# A helical minibinder against a Burkholderia MarR family regulator

A histidine stands out from an alanine-rich helix of the target, a DNA-binding MarR family transcriptional regulator from Burkholderia. The small side chains around it make a low, largely nonpolar surface with charged residues at its edges. An 80-residue minibinder meets this site mainly through its first and third helices.

Target sequence: MARAPRTAIGSRASDEAHAFGRLLLRADLALHQAITRCTQDALQVTAQQARVLYLVERAELTRAAEISRQCEVDPKAITRMVDRLVRDGFLQRRRGTIDRRVVELVLTARGHAVAAGTPAAFREAHERLFAGFEAQDTARLAMLLQRILER

Starting binder sequence: MTLDELLIRFFKSARKVMYGDEELDDATFARLTGELKEIITFIRRNRVRDPEHLNLLRMAINVFRNIRKQYLAKKAREGQ

The two are predicted to dock like this:
């Protein structure tokens, strides 16, 4: 089936927009996979689980809604993740000490171990992902990405 | 103190240092060293063989090794 001829500029611009979008999504996936390899090896959790447990510990979060806001994740997805973290022994549910009708999340010793190890696992993944990059190139990349987020 | 309480104390202390919320000076490093030694002593004295607690000890040792690496790098920079 023959394609109709197009102007090189218009066709090239559309192809570049699609390629950039796919590249960005693939880079994000590669980053998540690199971090998960490190957190799985060191902490036996995914990158997202490690981040959640870290934030729970550091920010003293006790409610799923707080976690959803801090992580910018859909509340239903957070509920499923919290259920899994409780089942797997990283969190436990307890009645609130101030209002006993409230269910509070508390880190177990295993949850605290993950929270303590998370900064090093993320740092290792970053070092491996950007190995061989010039520091100015990674800094420029971060600035360009930040400009996107501020739009 | 229970073994879980000793582990939680160590992990809380270590997390603060690893993220930079607390300075890793000589006194802080000595305290973390002492907290880890207390865990090891507890496990030896009580002959803890439970796989979960032994894995938590492994994780504590790994966290401590990262802190020691950071501490020694800091001392090397200060010695130049």
């Amino acid at each position: 089936m023959a394609r109709a001829p197009r102007t090189a500029i218009g066709s090239r611009a559309s192809d570049e927009a699609h390629a950039f979008g796919r590249l960005l999504l693939r880079a994000d996936l590669a980053l998540h996979q690199a971090i998960t390899r490190c957190t799985q090896d060191a902490l036996q959790v995914t990158a997202q689980q490690a981040r959640v447990l870290y934030l729970v510990e550091r920010a003293e979060l006790t409610r799923a809604a707080e976690i959803s806001r801090q992580c910018e994740v859909d509340p239903k997805a957070i509920t499923r993740m919290v259920d899994r973290l409780v089942r797997d022994g990283f969190l436990q549910r307890r009645r609130g000490t101030i209002d006993r009708r409230v269910v509070e999340l508390v880190l177990t010793a295993r949850g605290h171990a993950v929270a303590a190890g998370t900064p090093a696992a993320f740092r290792e993944a970053h070092e491996r992902l950007f190995a061989g990059f010039e520091a100015q190139d990674t800094a420029r990349l971060a600035m360009l990405l930040q400009r996107i987020l501020e739009r | 103190m229970t073994l879980d309480e000793l582990l939680i104390r160590f992990f809380k202390s270590a997390r603060k240092v690893m993220y930079g919320d607390e300075e890793l000076d000589d006194a802080t490093f000595a305290r973390l060293t002492g907290e880890l030694k207390e865990i090891i002593t507890f496990i030896r004295r009580n002959r803890v063989r439970d796989p979960e607690h032994l894995n938590l000890l492994r994780m504590a040792i790994n966290v401590f090794r990262n802190i020691r690496k950071q501490y020694l790098a800091k001392k090397a920079r200060e010695g130049q």

All structures and outcomes here are computational predictions, and none comes from an experiment. Each mutant is compared with the parent sequence, the best design up to that point, and mutations are always in the binder.

## The middle of helix 1

The first mutant, Ile8Asn, replaces a side chain that rests against target Ala109 and His112. Predicted affinity is far lower, and Ile8 stays. The mutant cannot be placed reliably on the target, so its contacts are unknown. A polar amide probably pays too much to shed its water in a spot that suits a branched hydrocarbon.

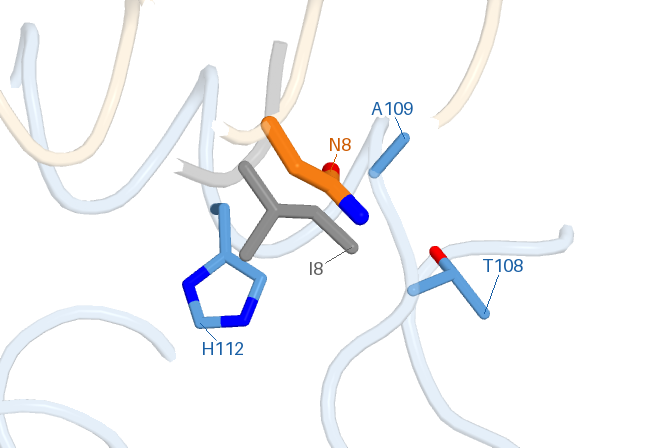
Ile8Asn is shown with the old side chain in gray, the new one in orange, and target Thr108, Ala109 and His112 in blue. The close-ups each come from a single predicted structure, whose polar contacts are dashed; the text follows the consensus of the predictions, so the two can differ.

Binder Arg15 lies against target Tyr54, Glu57, Arg58 and Ala116, forming a salt bridge to Glu57 despite the like charge of Arg58 nearby. Arg15Glu is predicted to diminish binding greatly and is discarded. No dependable bound arrangement emerges. A carboxylate would plausibly repel Glu57, and its shorter stem offers less nonpolar surface.

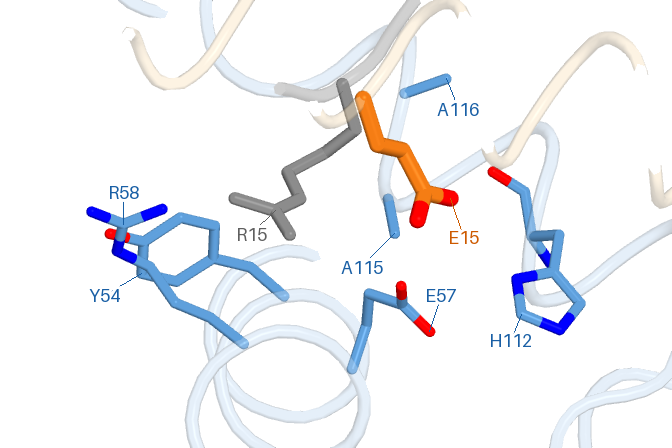
Arg15Glu is shown with target Tyr54, Glu57, Arg58 and Ala116.

Arg15Leu exchanges the same salt-bridging arginine for a hydrocarbon. Predicted affinity is about the same, so the parent sequence keeps Arg15. Leucine touches the same target residues and adds Ala115 and Pro119. Elsewhere, binder Met59 gains target Val114, while binder Met18 and Tyr19 lose target Ala120 and Pro119, respectively. The salt bridge thus appears replaceable by nonpolar contact.

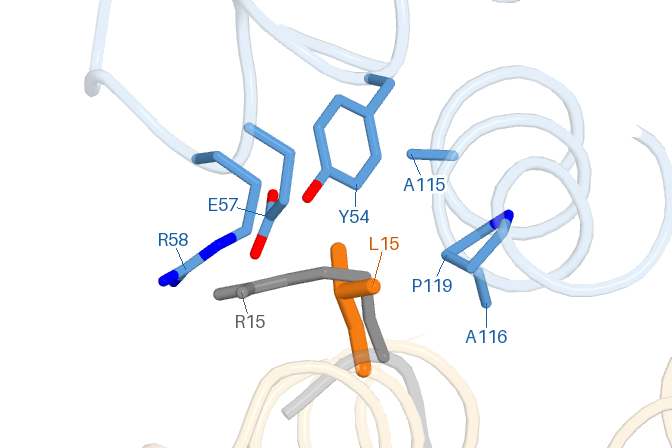
Arg15Leu is shown among target Tyr54, Glu57, Arg58, Ala115, Ala116 and Pro119.

## The C-terminal parts of helices 3 and 1

Tyr71Lys alters a helix 3 residue that has no persistent contact with the target. Predicted affinity is higher, and this mutant becomes the parent sequence. Lysine makes no lasting contact either, so the contacts do not explain the gain.

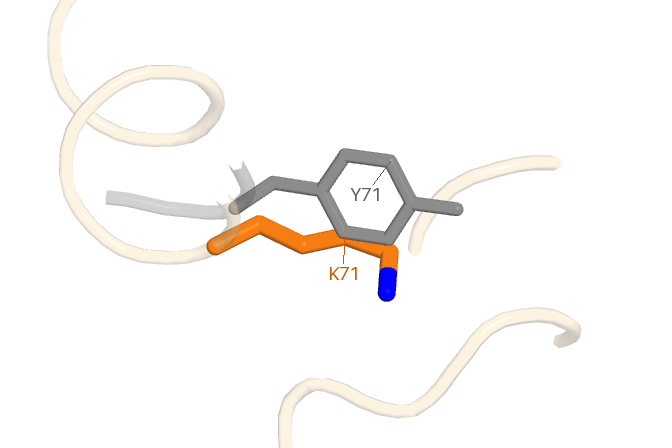
Tyr71Lys is shown with no target residue near enough to draw.

Met18Ala shortens a helix 1 side chain that lies over target Pro119 and Ala120. The mutation is predicted to boost binding and is carried forward. Alanine keeps the contact with Pro119 and gives up Ala120. One possibility is that the flexible methionine costs more to accommodate than its extra contact returns.

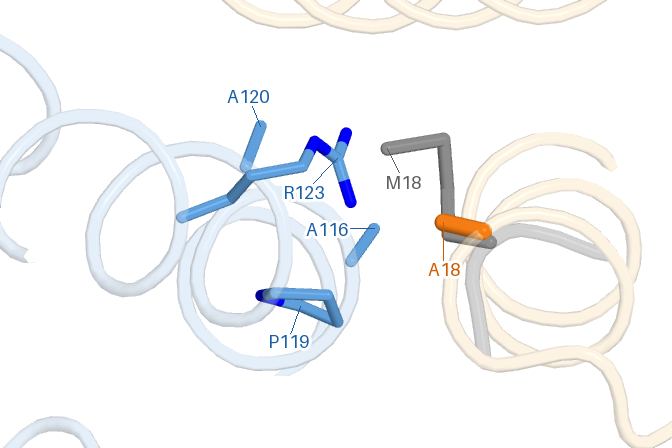
Met18Ala is shown beside target Ala116, Pro119, Ala120 and Arg123.

Tyr19Ser removes the neighboring ring, which in the current parent sequence touches target Tyr54, Arg58 and Pro119. Predicted affinity is higher, and Ser19 joins Lys71 and Ala18 in the parent sequence. Serine touches only Tyr54, but target Arg123 now forms hydrogen bonds with binder Gln70 and the backbone of binder Ala18. Losing the bulky ring may let both helices settle toward that arginine.

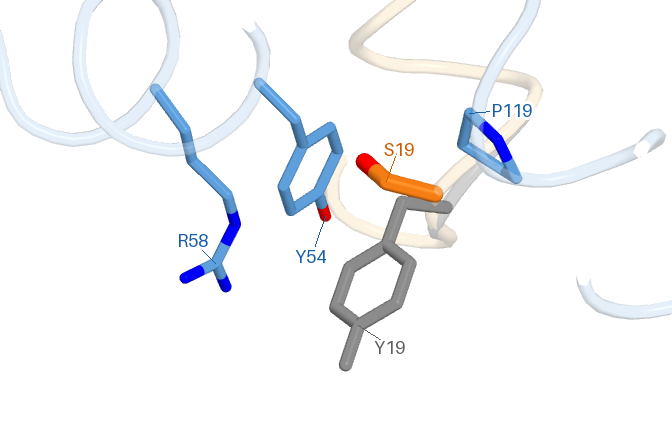
Tyr19Ser is shown with target Tyr54, Arg58 and Pro119.

## Along the target's alanine-rich helix

Asp4Glu lengthens an acidic residue early in helix 1 that only grazes target Ala109. Predicted affinity is essentially unchanged, and Asp4 remains. The glutamate finds no stable partner, which suggests that this position is peripheral.

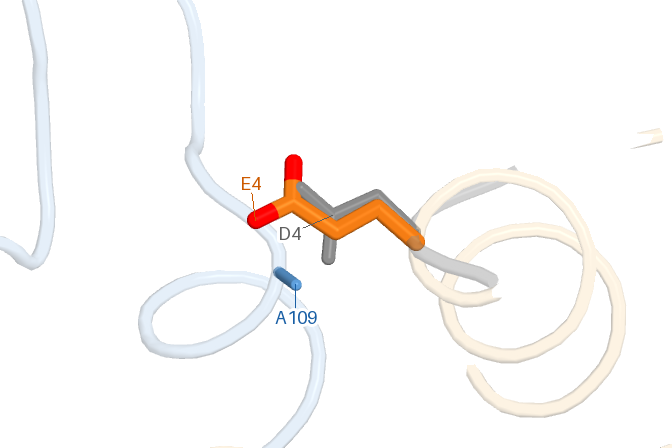
Asp4Glu is shown near target Ala109.

On helix 3, Leu56Phe puts an aromatic ring where leucine meets target Ala109 and Arg110. The mutation is predicted to leave binding much as it was and is not kept. Phenylalanine meets the same residues, so its added bulk apparently finds nothing more to use.

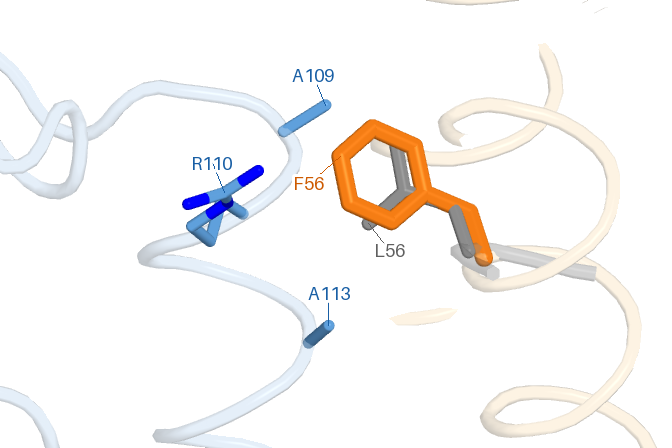
Leu56Phe is shown against target Ala109, Arg110 and Ala113.

Phe11Tyr adds a hydroxyl to the helix 1 ring that covers target His112, Ala113 and Ala116. Predicted affinity holds level, and Phe11 is retained. Tyrosine covers the same patch, implying that the ring does the work and the hydroxyl is simply tolerated.

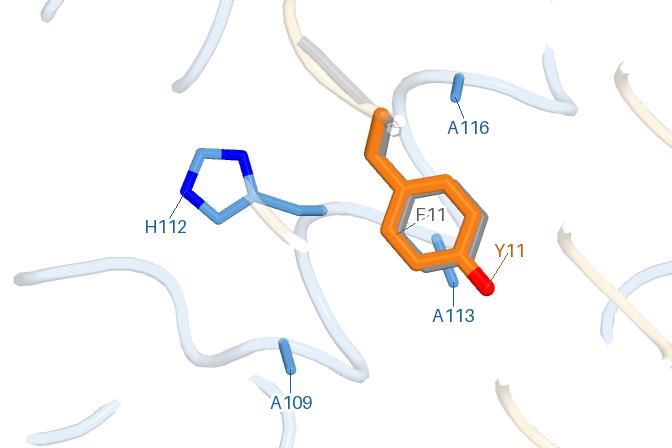
Phe11Tyr is shown with target Ala109, His112, Ala113 and Ala116.

Phe11Arg instead places a long, charged side chain over that histidine and those alanines. Predicted affinity is much lower, and the parent sequence stands. The prediction yields no trustworthy complex. Since tyrosine is accepted, the likely cause is the loss of an aromatic cover for the alanine methyl groups, together with the cost of burying a charge.

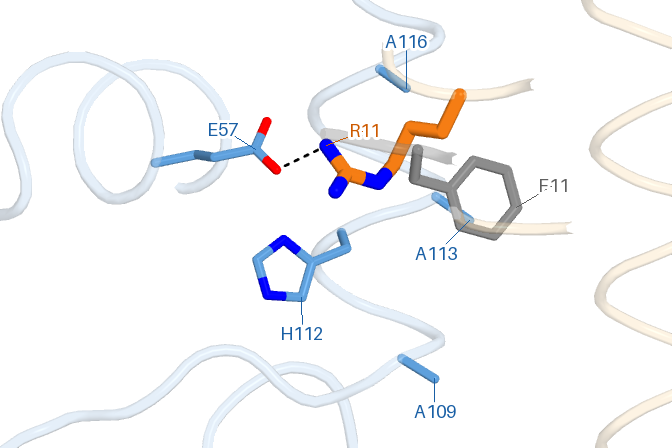
Phe11Arg is shown with target Glu57, His112, Ala113 and Ala116.

## The borders of the site

Ala18Gln changes a residue that touches target Pro119 and accepts a hydrogen bond from target Arg123 through its backbone. No appreciable change in binding is predicted, and Ala18 stays. Glutamine keeps Pro119 and also hydrogen bonds to Arg123, but binder Gln70 loses its bond to that arginine, so the changes may cancel. Because glutamine is nearly as large as methionine, size alone is unlikely to explain the earlier gain from Met18Ala.

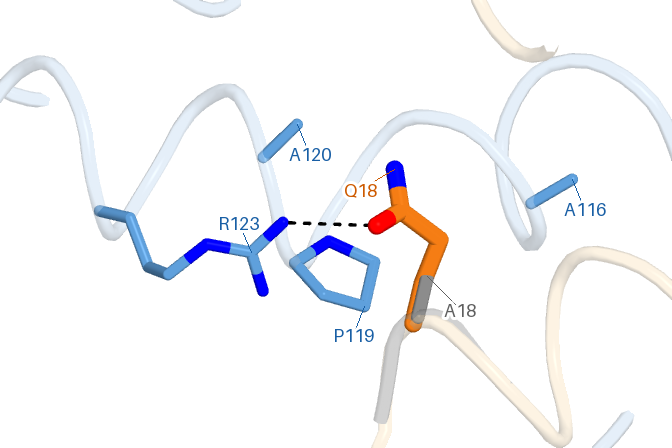
Ala18Gln is shown beside target Pro119, Ala120 and Arg123.

Asn62Gly removes a helix 3 side chain with no regular target partner. Predicted affinity is similar, and the mutation is set aside. Glycine also makes no sustained contact, and its usual tendency to loosen helices brings no evident penalty here.

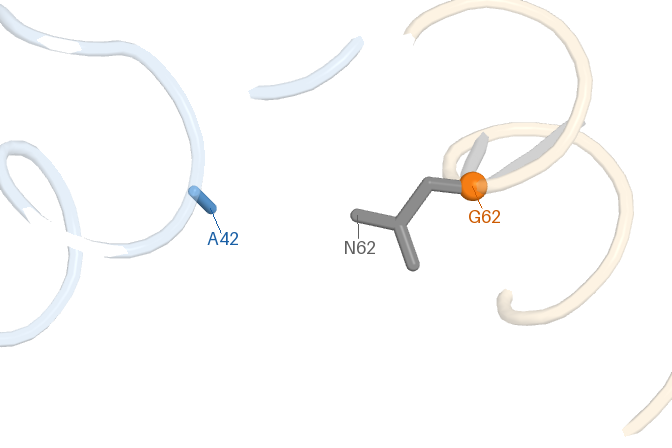
Asn62Gly is shown near target Ala42.

Glu52Tyr replaces a helix 3 carboxylate that just brushes target Arg110. The mutant roughly matches the parent sequence in predicted affinity and is not adopted. Tyrosine leans on Arg110, and binder Asp4 settles against target Ala109, but these contacts are perhaps too exposed to matter.

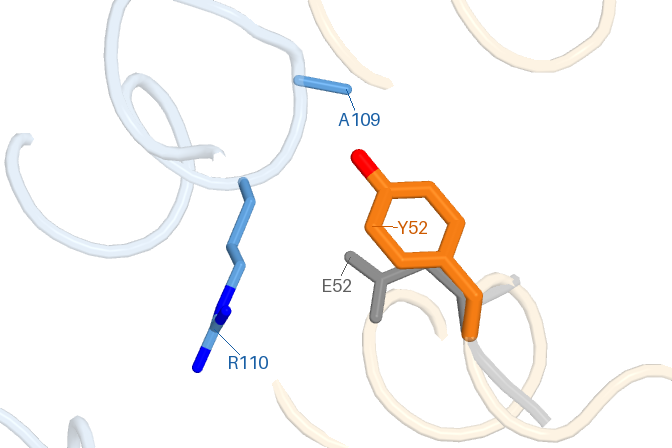
Glu52Tyr is shown with target Ala109 and Arg110.

Met59Arg introduces a charge where helix 3 rests on target Leu43 and Ala113. Predicted affinity hardly moves, and Met59 is kept. Arginine preserves those contacts and hydrogen bonds to target Gln44 and the backbone of target Ala42, while binder Leu56 loses target Arg110. Its stem probably substitutes for methionine while its charged tip reaches polar partners, an option that position 11 may lack.

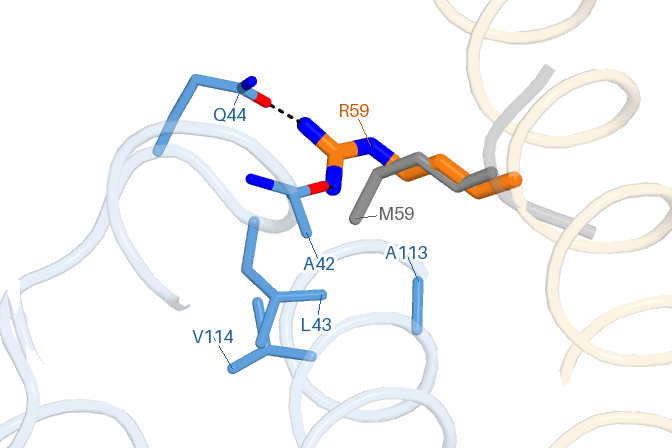
Met59Arg is shown with target Ala42, Leu43, Gln44 and Ala113.

Lys12Asn shortens a helix 1 residue that lies along target His112. The mutation is predicted to be neutral for binding, and Lys12 remains. Asparagine hydrogen bonds to the histidine, while the bond from binder Gln70 to target Arg123 disappears, possibly offsetting the new one.

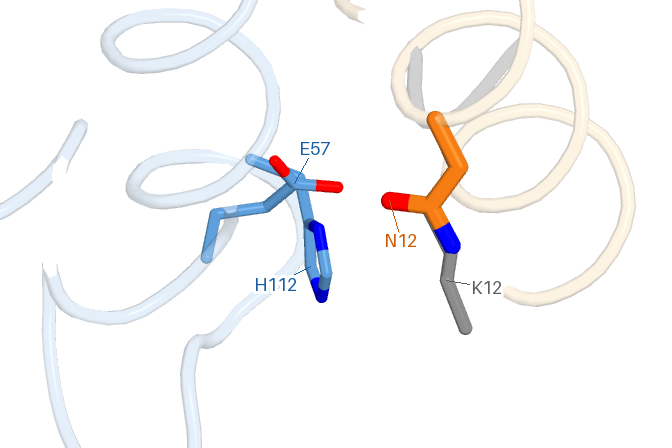
Lys12Asn is shown beside target Glu57 and His112.

Glu52Asp keeps the charge but reduces the reach of the residue that skims target Arg110. Predicted affinity is about equal, and Glu52 stays. Aspartate has no consistent target contact, which, together with the tyrosine mutant, suggests that little depends on this position.

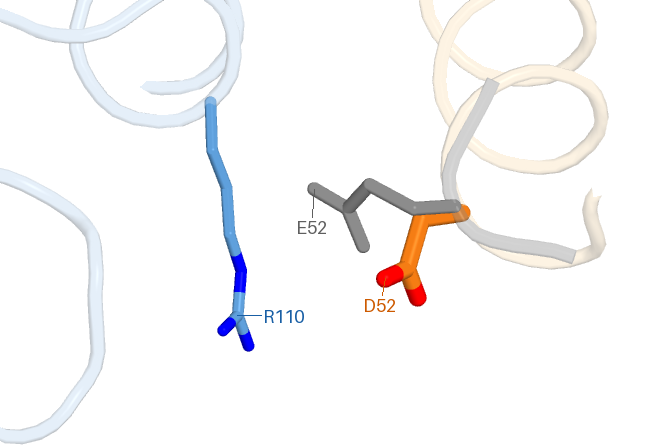
Glu52Asp is shown near target Arg110.

## The interface as a whole

The best design is Met18Ala + Tyr19Ser + Tyr71Lys, whose predicted affinity is far higher than that of the starting binder and whose interface is modelled with confidence.

Final binder sequence: MTLDELLIRFFKSARKVASGDEELDDATFARLTGELKEIITFIRRNRVRDPEHLNLLRMAINVFRNIRKQKLAKKAREGQ

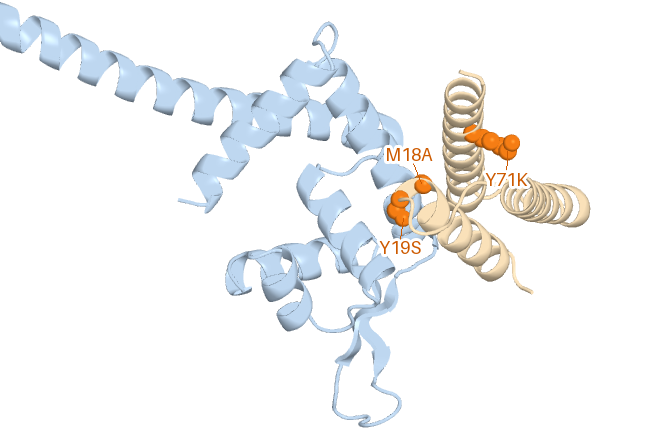
The final complex is shown with the target in pale blue, the binder in pale orange, and the side chains of Met18Ala + Tyr19Ser + Tyr71Lys as orange spheres.

The predictions favor a nonpolar center on binder helix 1, with a hydrophobic residue such as isoleucine at position 8 and an aromatic ring at position 11 covering target His112 and the alanines around it. Binder position 15 accepts arginine or leucine against target Tyr54, Glu57 and Arg58, and binder Asp21 forms a salt bridge with Arg58. On helix 3, position 56 takes leucine or phenylalanine and position 59 methionine or arginine. Binder Val63 and Asn66 extend the contact to target Ala116 and Ala120, although, like Asp21, they are untested.

Near target Pro119, the predictions prefer alanine or glutamine to methionine at binder position 18, and serine to tyrosine at position 19, with hydrogen bonds to target Arg123. They also prefer lysine to tyrosine at binder position 71, for reasons that remain unclear. Extra contacts at the rim do not by themselves raise predicted affinity. The binder residues to avoid are a polar amide at position 8, arginine at position 11, and a carboxylate at position 15 facing target Glu57.